The target is a DUF72 domain-containing protein from a Verrucomicrobiae bacterium.

Target sequence: MSRGWRYAVEIRNRNWLHPEYFAMLRQHGVAHVYNHWTRMPPITEQLELLPARECPFIVGRWLLSPGRSLEWAREQFEPFHQLREIDPAAREAMTELIRGAIEEEPRRPAYLYVGNELEGNALHTIADILESVALA

Starting binder: MTIIFVPENPDDESGEIEIPDDDDYDDENLSKLRKKLLKIIEKLEKDDPKPEGEFDDSIFRIN

Predicted starting complex, target first:
Amino acid sequence: MSRGWRYAVEIRNRNWLHPEYFAMLRQHGVAHVYNHWTRMPPITEQLELLPARECPFIVGRWLLSPGRSLEWAREQFEPFHQLREIDPAAREAMTELIRGAIEEEPRRPAYLYVGNELEGNALHTIADILESVALA
Amino acid sequence: MTIIFVPENPDDESGEIEIPDDDDYDDENLSKLRKKLLKIIEKLEKDDPKPEGEFDDSIFRIN
């Protein structure tokens, strides 16, 4: 039916995590972005408030470990050539969303975005996660 | 707040438009942001063009 673009919204203020907002997204076929960001609650809490199966498709974004600033991460992790610090909670959430997308019916596409500021090198994070999911 | 545009065609690239968040201190502004969000979504759906911003994150897709 539709050709073009599908839409997802990433909020960065926990006060938006409210049933009225989620209903608005569902009414318009818009996905909530499950984000790992210093000012947002853990993705596990976001999933409790809005289960992934209630989204028209799955979007996750891992930007920054809670409690850190972008400035700090850049100072510590530049030039982003290697993994510096692992964030186990972020990786657990990635695995959960991937497993939900693969195992639940109807199958839905999942789009997973990883920033270099999370662990030092987004491509290595992605490679580790894909390997882990394939072995399980 | 960010609107992420995900292409239905896997050969196309994702995009984003950043909408400045209000500070956490004003619930009335969140209500206004909700109205603005609905208008933006309706406008973008109607326009159907490429997203305004570009991603600097790495992406992978599972379907």

All structures here are modelled, and every effect on binding is a prediction rather than a measurement.

What happens with tryptophan in place of both Glu8 and Phe55, and methionine in place of Arg34? These binder residues contact, respectively, target Ser2, Gly4 and Arg6; Tyr113; and Glu20 and Met24. The mutant underperforms in silico and has no reliable pose. Losing Arg34's salt bridge to Glu20 may contribute, but the effects cannot be separated.

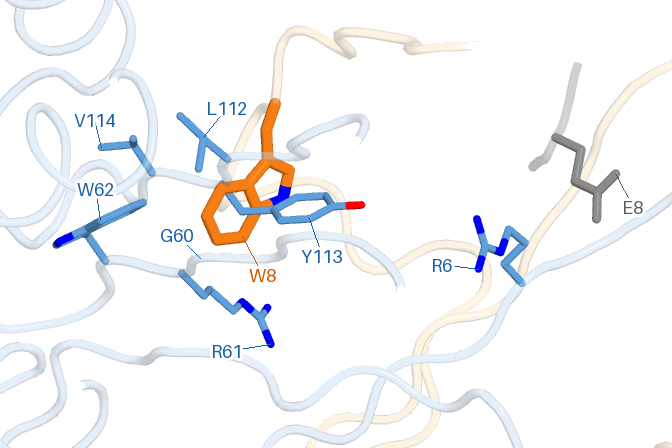
Tryptophan in place of Glu8, overlaid on the earlier pose, with the old side chain gray, the new one orange and target residues, including Arg6 and Tyr113, blue. Dashes in these pictures mark polar contacts in a single prediction; the text counts only contacts that most of the models share.

What about aspartate in place of Glu8, whose backbone pairs with target Gly4? Predicted affinity is essentially unchanged, so the starting design stays. Asp8 keeps that pairing and trades a hydrogen bond to target Ser2 for a salt bridge to Arg6, suggesting that either acid suits this basic patch.

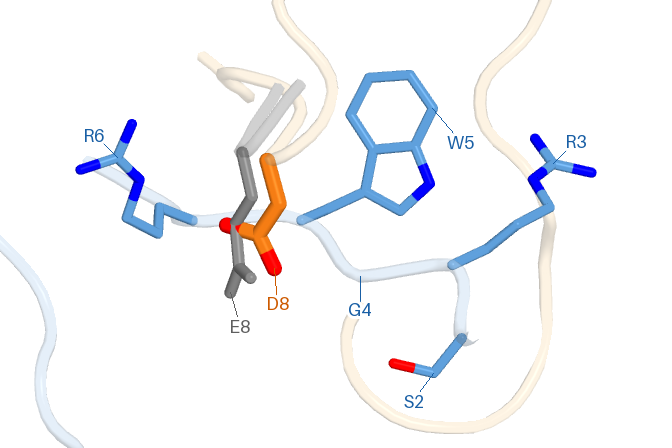
Aspartate in place of Glu8, with target Ser2 through Arg6.

How does the binder fare with alanine in place of Thr2, and isoleucine in place of both Phe5 and Arg34? Thr2 pairs with target Glu10's backbone, Phe5 rests against Trp5 and Tyr7, and Arg34 bridges to Glu20. The result is a predicted loss. No dependable pose emerges to show which substitution matters.

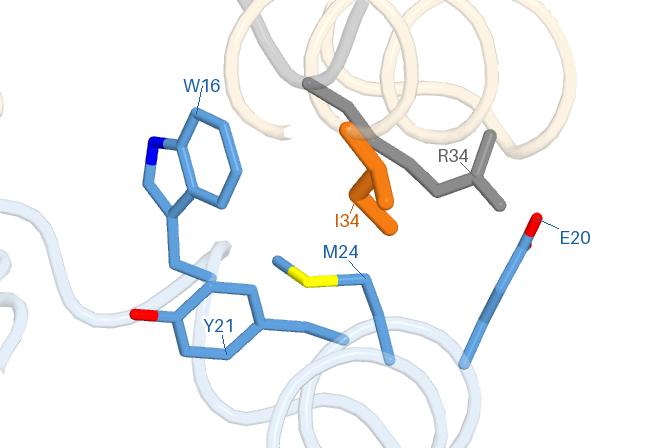
Isoleucine in place of Arg34, with target Glu20 and Met24.

What follows from isoleucine in place of Glu8, serine in place of Ile41 and leucine in place of Ile59? The original residues touch the target's N-terminal stretch, Val30, and Tyr111 and Tyr113, respectively. The modelled interface deteriorates, and the binder's placement becomes uncertain. Lost charge or hydrophobic packing could be responsible.

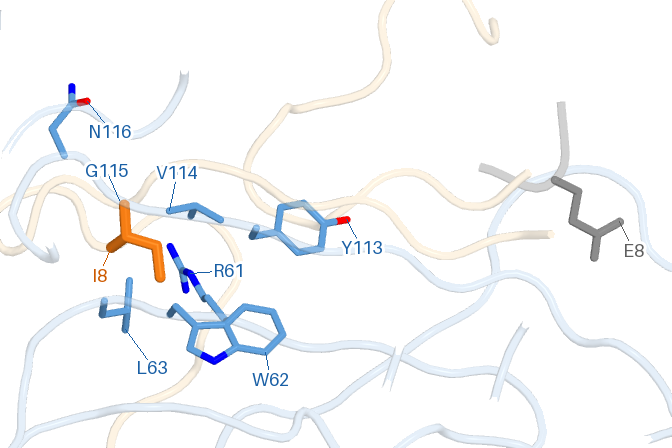
Isoleucine in place of Glu8, overlaid on the earlier pose, with target Arg61 and Tyr113.

What of isoleucine in place of Pro7, asparagine in place of Glu8 and valine in place of Leu30? Pro7 lies against target Trp5, Glu8 meets Gly4 and Arg6, and Leu30 grazes Asn15. This combination is expected to reduce affinity. Without a trustworthy pose, the cause remains open.

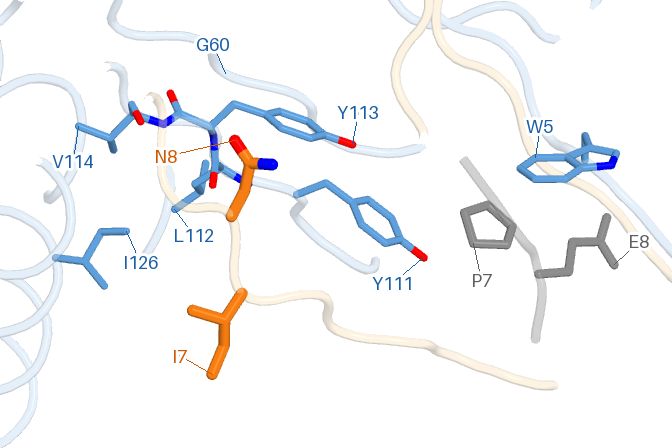
Isoleucine in place of Pro7 and asparagine in place of Glu8, overlaid on the earlier pose, with target Trp5 and Tyr113.

And serine alone in place of Glu8, beside target Arg6? The mutant underperforms in silico, with no convincing pose. Since aspartate is tolerated and every mutant with a neutral residue here loses ground, negative charge probably matters.

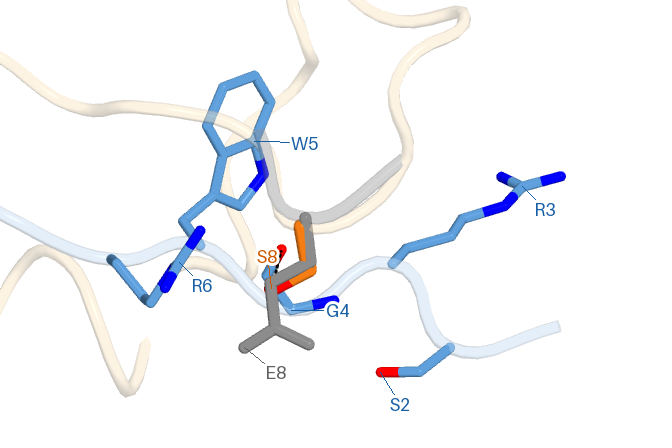
Serine in place of Glu8, with target Ser2 through Arg6.

What does alanine do in place of Ser58, a strand residue paired with target Val114's backbone? It brings a large predicted gain, and this mutant becomes the best design so far. The pairing persists. Elsewhere, binder Met1 gains target Ile11 and Asp12 bridges to Arg3, while Ile41 leaves Val30. The contacts offer no clear explanation, though a methyl may suit the nearby nonpolar surface better than a hydroxyl.

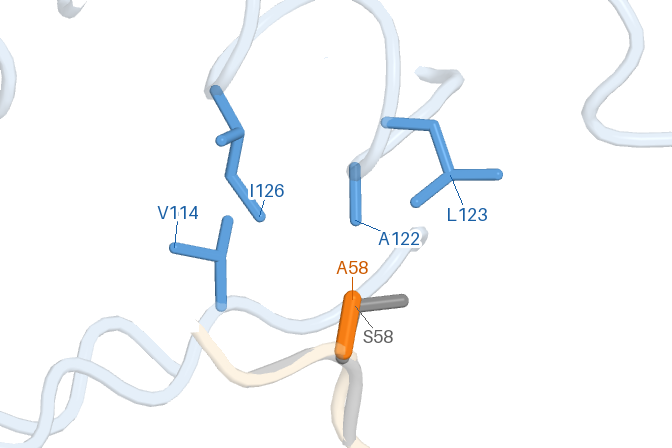
Alanine in place of Ser58, with target Val114, Ala122, Leu123 and Ile126.

How does that design respond to leucine in place of both Pro7 and Asp48, with aspartate in place of Glu13? Pro7 packs against target Trp5, Glu13 brushes it, and Asp48 forms a salt bridge with Arg3. The modelled interface deteriorates sharply, leaving no reliable pose. Losing proline's rigidity is one possible cause.

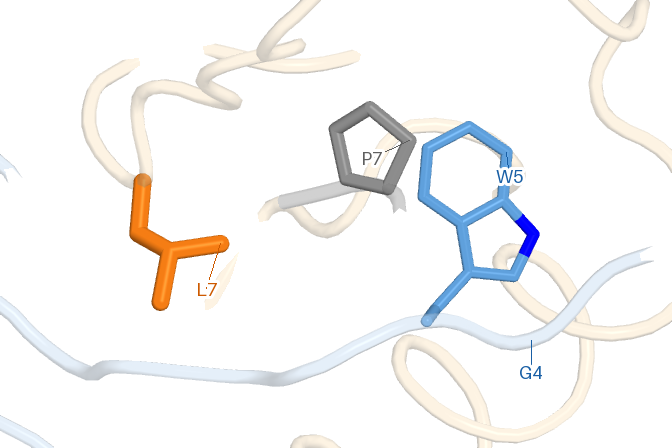
Leucine in place of Pro7, overlaid on the earlier pose, with target Gly4 and Trp5.

What comes of glycine in place of Thr2, glutamine in place of Val6 and arginine in place of Asp48? Thr2 and Val6 pair with target Glu10 and Arg6, Val6 also touches Tyr111, and Asp48 bridges to Arg3. The predicted loss is large. The binder shifts: Gln6 pairs with target Leu112 and Val114, Gly2 grazes Pro109, and Arg48 meets Trp5. Flexible glycine and polar glutamine may destabilize the original strand pairing.

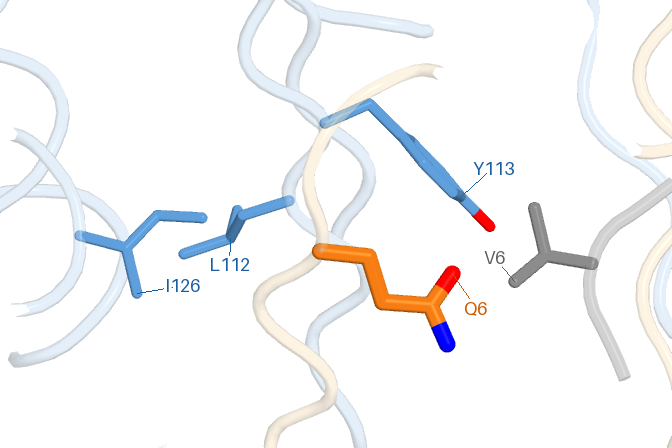
Glutamine in place of Val6, the old binder overlaid on the new pose, with target Leu112, Tyr113 and Ile126.

What about valine in place of both Ser14 and Glu45, with methionine in place of Ala58? Ser14 and Glu45 hydrogen-bond to target Tyr113 and Tyr7, while Ala58 pairs with Val114. These substitutions are expected to reduce affinity greatly, and no pose is dependable. Valine cannot make those side-chain bonds, and methionine may be too bulky.

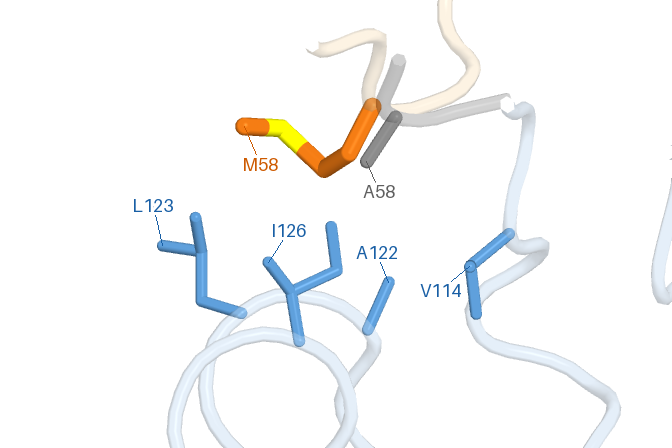
Methionine in place of Ala58, with target Val114, Ala122, Leu123 and Ile126.

How does isoleucine fare in place of both Val6 and Phe60? Val6 touches target Tyr111, and Phe60 sits among Ile98, Leu112, Ile126 and Leu130. The mutant outperforms in silico and becomes the best design so far. Both positions keep their backbone pairing. Ile6 adds packing against target Arg6, Val59 and Tyr113, while Ile60 gives up Ile98. Fuller packing at position 6 is a plausible reason, though neither substitution is tested alone.

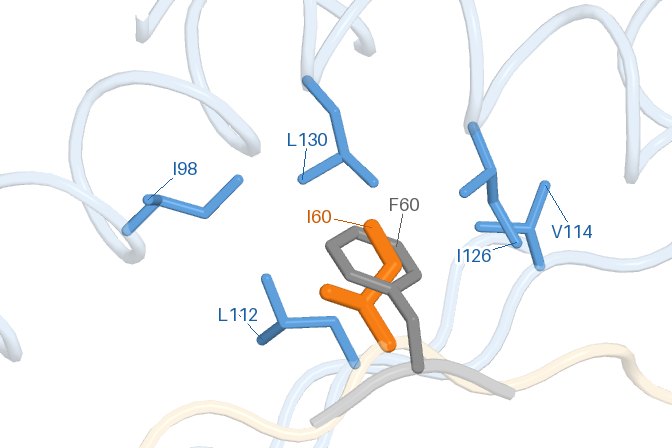
Isoleucine in place of Phe60, with target Ile98, Leu112, Ile126 and Leu130.

What happens with valine in place of both Asp21 and Ile59? Asp21 has no lasting target contact, whereas Ile59 lies against target Tyr111 and Tyr113. The modelled interface deteriorates markedly. Val59 retains only Tyr113, and binder Ile4 and Ser14 lose that tyrosine. Valine may be too short, although Val21, still making no steady contact, could affect the fold.

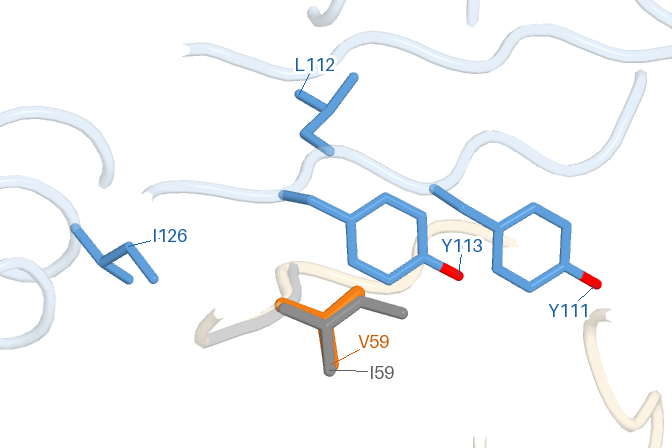
Valine in place of Ile59, with target Tyr111 and Tyr113.

What of valine in place of Ile4, glycine in place of Ser14 and asparagine in place of Asp48? Ile4 and Ser14 both contact target Tyr113, while Asp48 now has no steady partner. A large predicted loss follows. Val4 packs against target Ala8 and Val33, Gly14 skims Trp5, and Asn48 stays unengaged. Binder Ile6 also leaves Tyr113, so poorer coverage of that ring may be the cause.

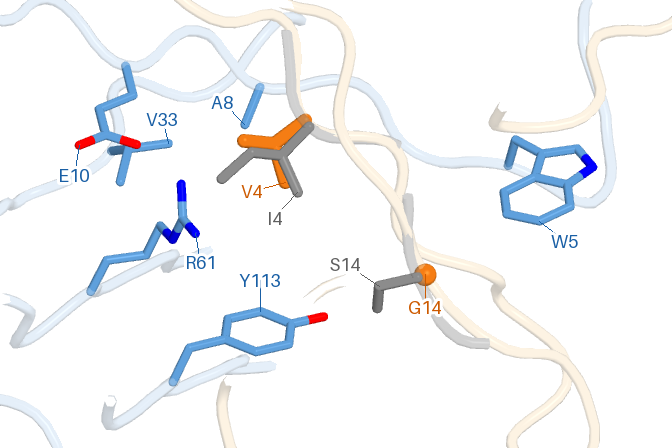
Valine in place of Ile4 and glycine in place of Ser14, with target Trp5, Ala8, Val33 and Tyr113.

What does leucine do in place of Ile62, which touches target Ile98, Ile102 and Ala110? Predicted affinity holds about level, and Ile62 is retained. Leu62 loses Ile102 but keeps Ile98 and the backbone pairing with Ala110, apparently enough for this hydrophobic spot.

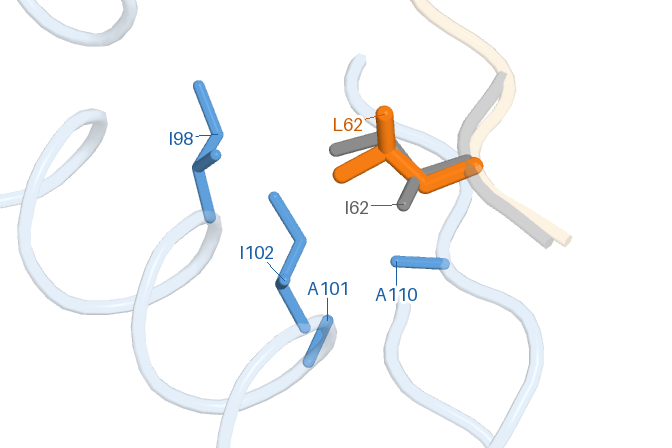
Leucine in place of Ile62, with target Ile98, Ile102 and Ala110.

How about leucine in place of both Phe5 and Ile60, with lysine in place of Asp48? Phe5 contacts target Trp5 and Tyr7, Ile60 contacts Leu112, Ile126 and Leu130, and Asp48 is unengaged. The modelled interface improves, making this the best design so far. Both leucines keep those partners, while Lys48 touches target Ser2 and makes a backbone hydrogen bond with Arg3. Binder Thr2 and Glu18 also engage target Arg12. These added polar contacts may help, but no single substitution can be credited.

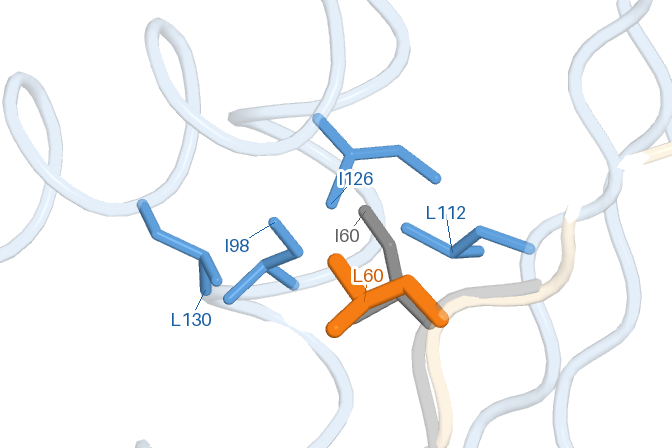
Leucine in place of Ile60, with target Ile98, Leu112, Ile126 and Leu130.

What follows from glutamate in place of Met1 and glutamine in place of Arg34? Met1 nestles against target Val9, Ile11 and Trp16, while Arg34 touches Met24 and hydrogen-bonds to His28. The mutant is expected to reduce affinity sharply and has no reliable pose. Charge is probably unwelcome in Met1's hydrophobic niche, though losing Arg34 may also count.

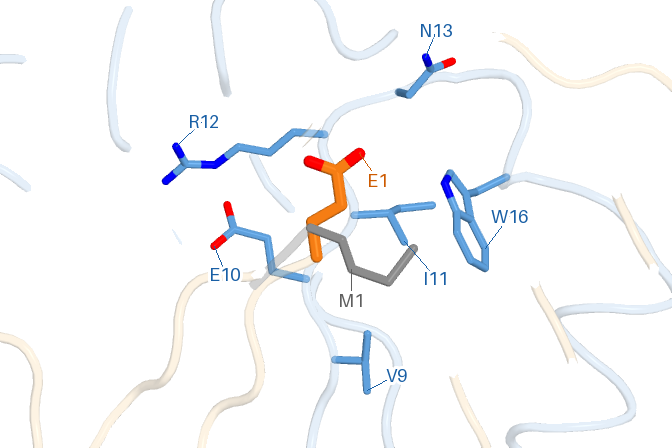
Glutamate in place of Met1, with target Val9, Ile11 and Trp16.

The best design overall carries Leu5, Ile6, Lys48, Ala58 and Leu60. It far outperforms the start in silico, and its interface is modelled with confidence.

Final binder: MTIILIPENPDDESGEIEIPDDDDYDDENLSKLRKKLLKIIEKLEKDKPKPEGEFDDAILRIN

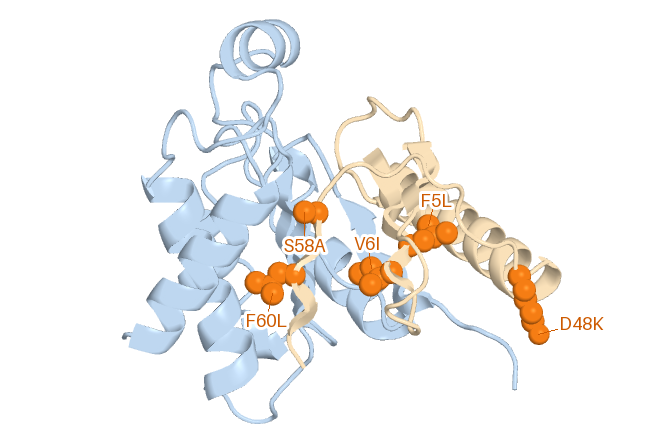
The final complex, with the target pale blue, the binder pale orange and side chains that differ from the start as orange spheres.

For this target, the predictions favor two paired binder strands, one along target Gly4 to Glu10 and another along Ala110 to Val114, with a helix laying leucines against Trp16, Tyr21 and Met24. The clearest preferences, from single substitutions, are alanine over serine at binder position 58 and an acid at 8. Combined substitutions suggest hydrophobic side chains at 1, 5 and 60, and isoleucines at 4, 6 and 59, with Ser14, around target Tyr111 and Tyr113. Position 62 accepts isoleucine or leucine.

The predictions argue against neutralizing position 8 and, less directly, against charging position 1, replacing Pro7 or Arg34, adding bulk at 58, or stripping contacts from target Tyr113.